# Side-chain replacements in a minibinder against the copper-sensing repressor CsoR

The target is the copper-sensing transcriptional repressor CsoR from Veillonellaceae.

Target sequence: MNSPTQNTLSQEEEKRLLSRLNRIEGQVRGIKNMLSQERPYTEVLIQVNAVQAAMHSFTKEMLSHYIHTAVAPELGDAAPHITTELTDLIQKALR

Starting minibinder sequence: MKWKELYEEAYKEASPETRELLEEVKEEFEKIEEEAGDHEETFEEFPKIVIRFLYTGEINSRRVIKQFLKILEILIKILNN

Computed backbone of the complex, before any changes:
Amino acid sequence: MNSPTQNTLSQEEEKRLLSRLNRIEGQVRGIKNMLSQERPYTEVLIQVNAVQAAMHSFTKEMLSHYIHTAVAPELGDAAPHITTELTDLIQKALR
Amino acid sequence: MKWKELYEEAYKEASPETRELLEEVKEEFEKIEEEAGDHEETFEEFPKIVIRFLYTGEINSRRVIKQFLKILEILIKILNN
């Protein structure tokens, strides 16, 4: 029995999301290496900010998938313009 | 225009059924607004989307409304972290 909020990613969508996470994982590992190499704090913090931006990008894609798979089917013919307004707002809010 | 001003305009013209839905979303938006912090712009625009589509009848089910409220709550939590 599936929860209404379970993700139903296609293989292609899952691959893209996992690829984003793989890149984030590598970036975090790179930050750990920078600490070990005693890199300047400001260089490390720039990379932390890059990881945060990558996480926001992942979040936006997850929310978009949720909107289009769980919400849009409930909206009938109005779905395209309602979901467009909602996703545009999310893009602005998360950068 | 503030979302509460849009609410009042929509409420004046709405059917009894739409008014009931508008009242429910207003209550929930006010609860979430307390958590919005410095993200007032995002919080203002999201309720206006919902109110507009309730008024046109393009959103007319409590199930859809609950999903929109869940998305707003998640978005506010993300922005506050």
């Amino acid at each position: 029995m599936n929860s209404p909020t379970q993700n139903t990613l296609s293989q292609e969508e899952e691959k893209r999301l996992l690829s984003r996470l793989n890149r984030i994982e590598g970036q975090v590992r790179g930050i750990k290496n920078m600490l070990s190499q005693e890199r300047p704090y400001t260089e490390v913090l720039i990379q932390v900010n890059a990881v945060q931006a990558a996480m926001h990008s992942f979040t936006k894609e997850m929310l978009s998938h949720y909107i289009h798979t769980a919400v849009a089917p409930e909206l009938g013919d109005a779905a395209p313009h309602i979901t467009t307004e909602l996703t545009d707002l999310i893009q602005k809010a998360l950068r | 225009m503030k979302w509460k001003e849009l609410y009042e305009e929509a409420y004046k013209e709405a059917s009894p059924e739409t008014r009931e839905l508008l009242e429910e979303v207003k209550e929930e938006f006010e609860k979430i607004e307390e958590e919005a912090g410095d993200h007032e712009e995002t919080f203002e625009e999201f309720p206006k989307i919902v109110i507009r589509f309730l008024y046109t009848g393009e959103i007319n089910s409590r199930r859809v409304i609950k999903q929109f409220l869940k998305i707003l709550e998640i978005l506010i939590k993300i922005l506050n972290n």

Nothing here is measured in the laboratory: every structure and every outcome is a computational prediction.

(1) The first variant, F46V+I49Y, alters the binder's third helix, where Phe46 rests against target Leu86 and Leu89, and Ile49 against target Glu85 and Leu89. It is predicted to engage the target far less strongly than the starting design, which remains the baseline. No reliable bound arrangement emerges. Shrinking one hydrophobic side chain while enlarging its neighbour may spoil the fit around Leu89.

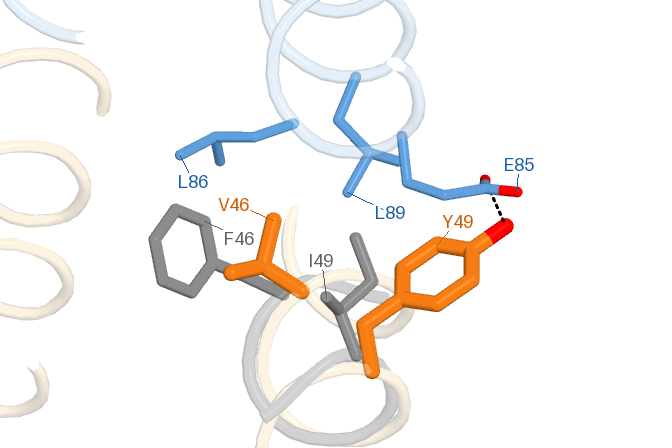
F46V+I49Y near target Glu85, Leu86 and Leu89, with old side chains in gray, new ones in orange and target residues in blue. In every panel, a dashed line is a polar contact in that particular model; the text goes by what most predictions agree on, which may be fewer bonds.

(2) Consider V64I+L79Y in the fourth helix, where Val64 touches target Glu74 and Leu75, and Leu79 touches target Ala93 and Leu94. The pair worsens predicted binding and is dropped. Ile64 keeps the same partners, whereas Tyr79 hydrogen-bonds to the Ala93 backbone but leaves Leu94, making it the likelier cause.

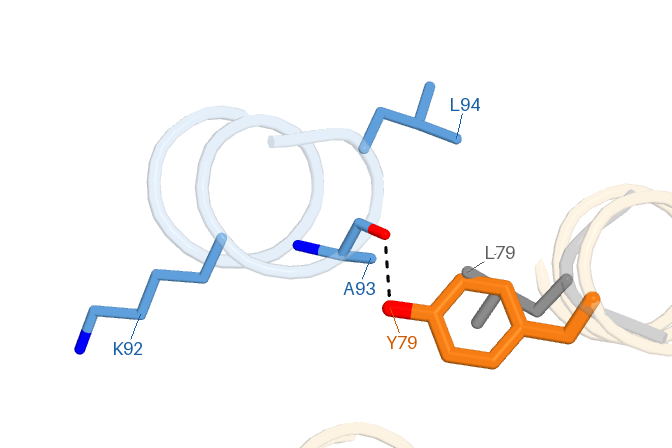
L79Y beside target Lys92, Ala93 and Leu94.

(3) L79Y alone tests the leucine lying against target Ala93 and Leu94. In predicted binding, the advantage goes to the baseline. As before, binder Ile74 and Ile78 gain contacts, but Tyr79 leaves Leu94, binder Leu75 leaves Ala93, and binder Glu58 loses its hydrogen bond to target His81. Tyrosine thus suffices for a setback, perhaps because its ring fits this patch less snugly than leucine.

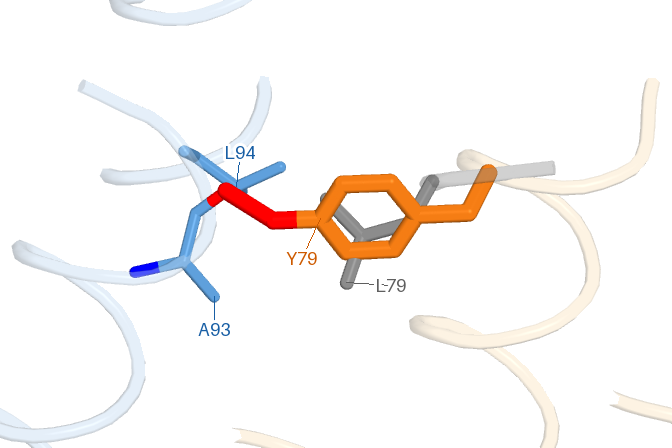
L79Y with target Ala93 and Leu94.

(4) I78T replaces a fourth-helix isoleucine that only grazes target Thr59 and Leu94. The variant is predicted to bind more strongly and becomes the baseline. Thr78 settles against Leu94, and binder Ile71 gains contact with target Ile67. The smaller side chain may let the helix seat more closely.

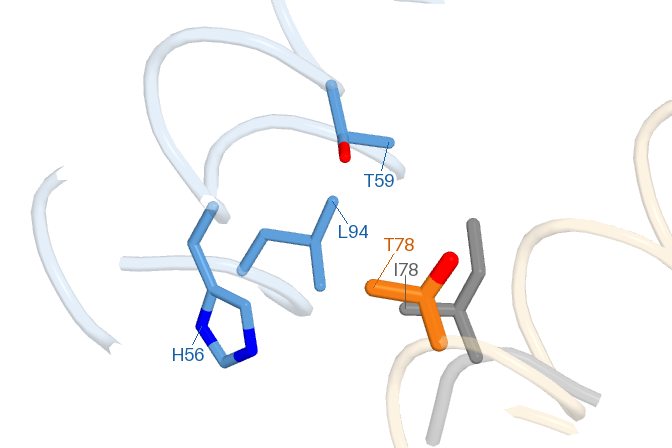
I78T near target His56, Thr59 and Leu94.

(5) In I59L+Q67L, the loop residue Ile59 lightly brushes target Leu75 and Ile82, while Gln67, in the fourth helix, touches target Val71 and hydrogen-bonds to the backbone of target Ala70. The combination weakens predicted binding and is set aside. Leu59 brushes only Leu75. Leu67 retains Val71 but has no side-chain donor for the hydrogen bond, and binder Glu58 also loses its bond to target His81. Either replacement could be responsible.

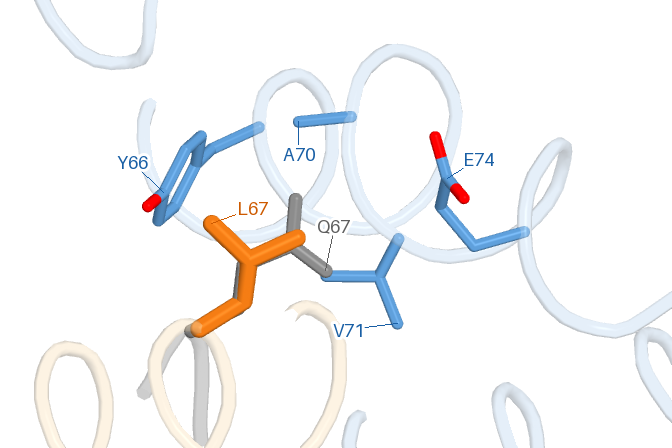
Q67L among target Tyr66, Ala70, Val71 and Glu74.

(6) F53Y+N81Q changes Phe53, which lies against target His81, Ile82 and Glu85 from the third helix, and the binder's terminal Asn81, which has no lasting partner on the target. The predicted advantage goes to the variant, and both replacements are carried forward. Tyr53 stays against His81 and Ile82 and adds a hydrogen bond to Glu85, while Gln81 remains uninvolved. A hydroxyl offered to a nearby carboxylate is the plausible explanation, although it is not tested alone.

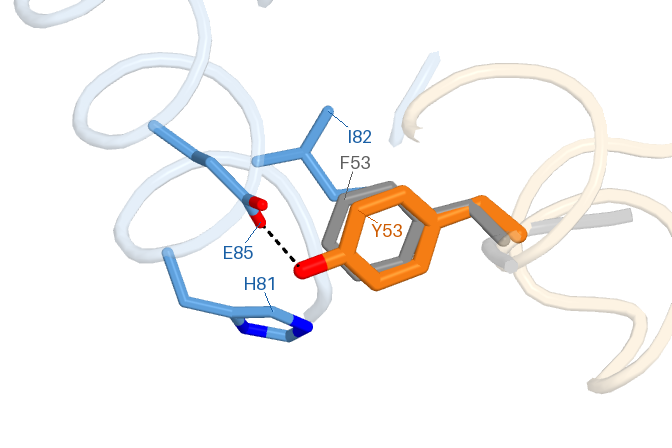
F53Y with target His81, Ile82 and Glu85.

(7) I59P returns to the loop isoleucine at the margin of target Leu75 and Ile82. The variant is predicted to engage the target far less strongly than the baseline and is discarded. Pro59 makes no stable contact, and binder Tyr53 loses all its partners, although binder Glu45 and Ile49 gain some. Proline restricts the backbone and may reshape the loop, so even a residue with little direct contact can matter.

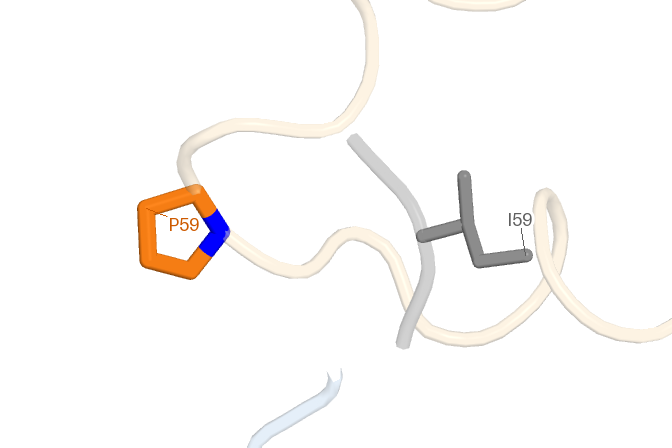
I59P, with the old binder laid onto the new pose and no target residue close enough to be drawn.

(8) Consider F43K+Q67K, which replaces a third-helix phenylalanine lacking persistent target contacts and the glutamine that meets target Ala70 and Val71. The pair improves predicted binding and enters the baseline. Lys67 keeps both interactions, adds contact with target Tyr66 and forms a salt bridge with target Glu74. Lysine seems well suited here, with a hydrocarbon stem for packing and a charged tip for the acid. Lys43 stays clear of the target, but an indirect contribution is possible. Elsewhere, binder Glu41 gains target Leu89, Lys92 and Ala93, while binder Val64 and Leu75 each lose a partner.

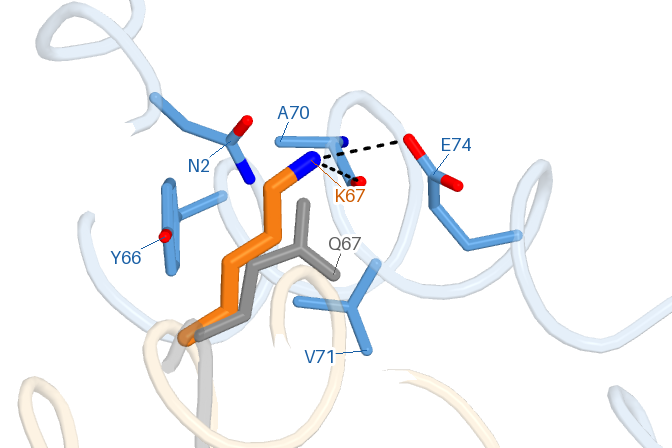
Q67K near target Tyr66, Ala70, Val71 and Glu74.

(9) E41Q+T78H alters Glu41, which lies along target Leu89, Lys92 and Ala93 from the third helix and forms a salt bridge with target Arg95, and Thr78, which touches target Leu94. The baseline has the edge in predicted binding and is retained. Gln41 preserves the packing but loses the salt bridge. His78 trades Leu94 for contact and a hydrogen bond with target Thr59. Either the lost charge or the larger side chain at 78 could explain the decline.

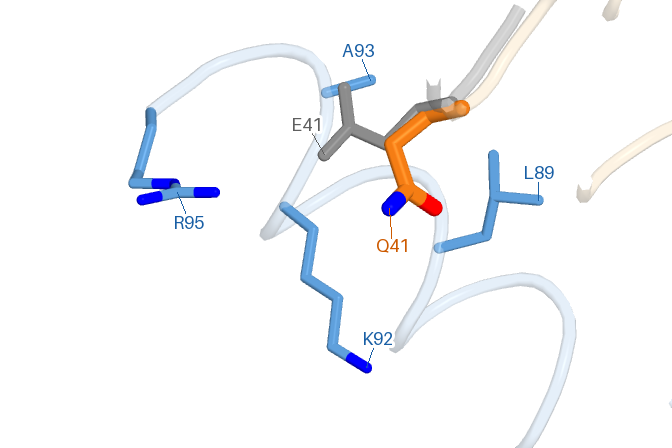
E41Q beside target Leu89, Lys92, Ala93 and Arg95.

(10) I49M changes the isoleucine resting against target Glu85 and Leu89. The variant is expected to bind about as strongly as the baseline and is not adopted. Met49 keeps both partners and, like binder Ile71, now reaches target Leu86, while binder Glu41 leaves Leu89. The site appears to tolerate a flexible hydrophobic side chain without rewarding the extra contacts.

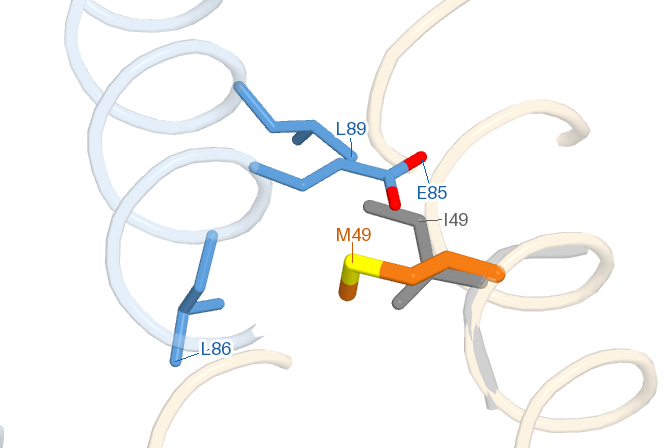
I49M with target Glu85, Leu86 and Leu89.

(11) E41Q+Y53M replaces the glutamate paired with target Arg95 and the tyrosine that meets target His81, Ile82 and Glu85. Predicted binding worsens, and the baseline stands. The Arg95 salt bridge disappears again, Met53 retains only Ile82, and binder Glu58 loses its hydrogen bond to His81. Binder Leu75 gains target Leu63, which apparently cannot offset the polar losses at two separate sites.

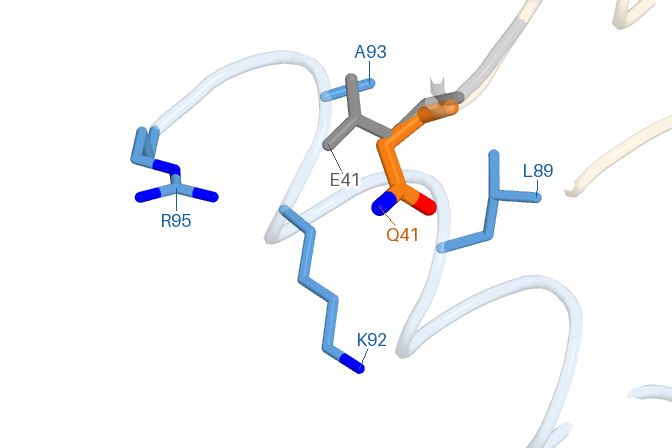
E41Q near target Leu89, Lys92, Ala93 and Arg95.

(12) L75F enlarges a fourth-helix leucine that sits against target Ile90 and Leu94. The prediction favors the baseline by a wide margin, so leucine stays. Phe75 keeps both partners and adds target Leu63, but binder Leu79 leaves target Ala93 and binder Glu41 loses its salt bridge to target Arg95. The rigid ring may be too bulky, displacing the end of the target helix.

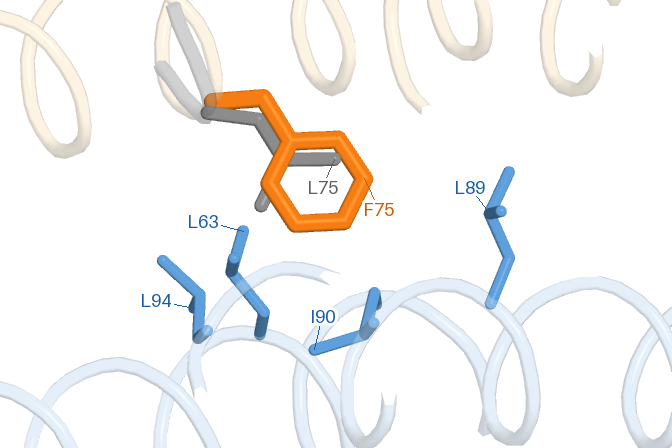
L75F among target Leu63, Leu89, Ile90 and Leu94.

(13) E41K+R52A alters two third-helix residues that form salt bridges, Glu41 with target Arg95 and Arg52 with target Glu85. The variant is predicted to bind far less strongly and is rejected. Lys41 keeps the packing of the glutamate but brings positive charge near target Lys92 and Arg95, while Ala52 no longer reaches the target. Both bridges vanish, which suggests that charge complementarity matters, though their shares cannot be separated.

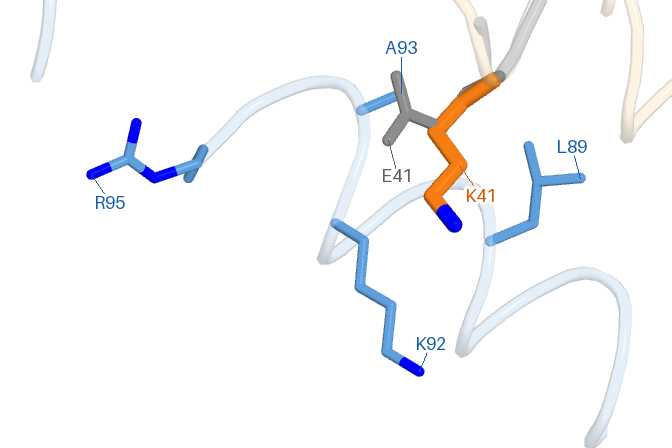
E41K with target Leu89, Lys92, Ala93 and Arg95.

(14) Consider K66E, a charge reversal at a fourth-helix position without a regular target partner. It leaves predicted binding about the same and is not carried forward. Glu66 likewise makes no lasting contact, which probably explains why the sign of the charge matters little here.

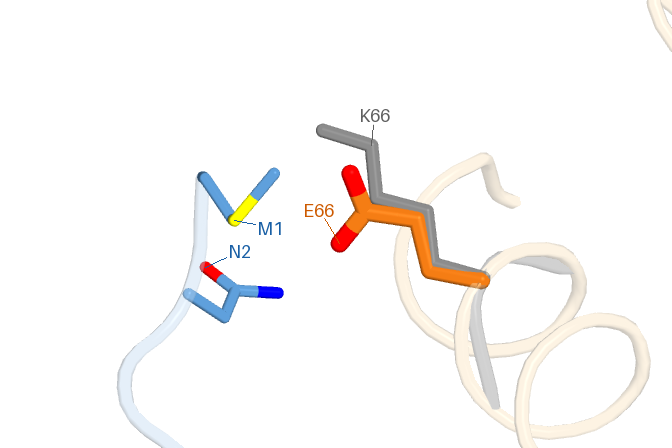
K66E near target Met1 and Asn2.

(15) E58R+I71E replaces the loop residue Glu58, which touches target Ala78 and hydrogen-bonds to target His81, and the fourth-helix Ile71, which rests against target Tyr66 and Ile67. The baseline holds a large predicted advantage and is kept. The variant cannot be placed on the target with confidence. Glu71 would put a charge on a hydrophobic surface, and Arg58 removes the acceptor facing His81, so either could be disruptive.

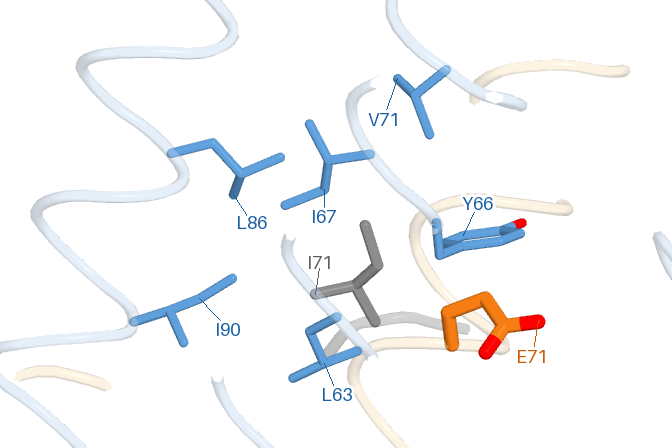
I71E, with the variant laid onto the earlier design's pose among target Leu63, Tyr66, Ile67, Val71, Leu86 and Ile90.

(16) E45M+Y53V changes Glu45, which skims target Leu89 from the third helix, and Tyr53, which engages target His81, Ile82 and Glu85. The variant is predicted to bind far less strongly than the baseline and is dropped. Met45 now lies against Leu89, but binder Ile49 loses that partner. Val53 reaches only Ile82, and the bond from binder Glu58 to His81 is lost, as it is with Met53. This recurrence suggests that the aromatic ring helps organize the site, although neither replacement at 53 is tested alone.

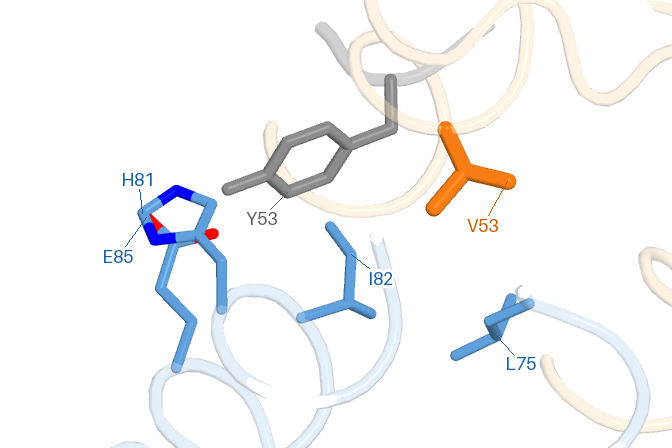
Y53V near target Leu75, His81, Ile82 and Glu85.

The best design overall is the variant from paragraph 8, which carries F43K+F53Y+Q67K+I78T+N81Q. It has a confidently modelled interface and is predicted to bind far better than the starting design.

Final minibinder sequence: MKWKELYEEAYKEASPETRELLEEVKEEFEKIEEEAGDHEETKEEFPKIVIRYLYTGEINSRRVIKKFLKILEILIKTLNQ

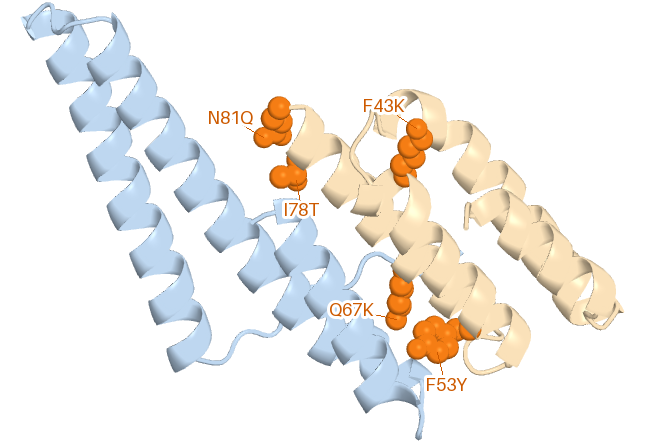
The final complex, with the target in pale blue, the binder in pale orange and side chains that differ from the start as orange spheres.

The predictions favor a closely fitted hydrophobic core on the binder's third and fourth helices. Phe46 and Ile49, or equally Met49, cover target Leu89. Phe68, never varied, meets target Val71, Ile82 and Leu86, and Ile71 meets target Tyr66 and Ile67. Around target Leu94, modest side chains are preferred: leucine at binder positions 75 and 79, and threonine at 78.

Around this core, the favored designs match the target's polar groups. Binder Glu41 faces target Arg95, Arg52 and Tyr53 face target Glu85, Glu58 faces target His81, and Arg63 and Lys67 face target Glu74. These preferences are less certain, since they rest on paired replacements or, for Arg63, on the modelled structure alone.

The predictions argue most directly against phenylalanine at binder position 75, tyrosine at 79 and proline at 59. More tentatively, they disfavor charge at 71, removal of the ring at 53 and loss of the salt bridges. An added contact is of little predicted value when it comes at the expense of those already in place.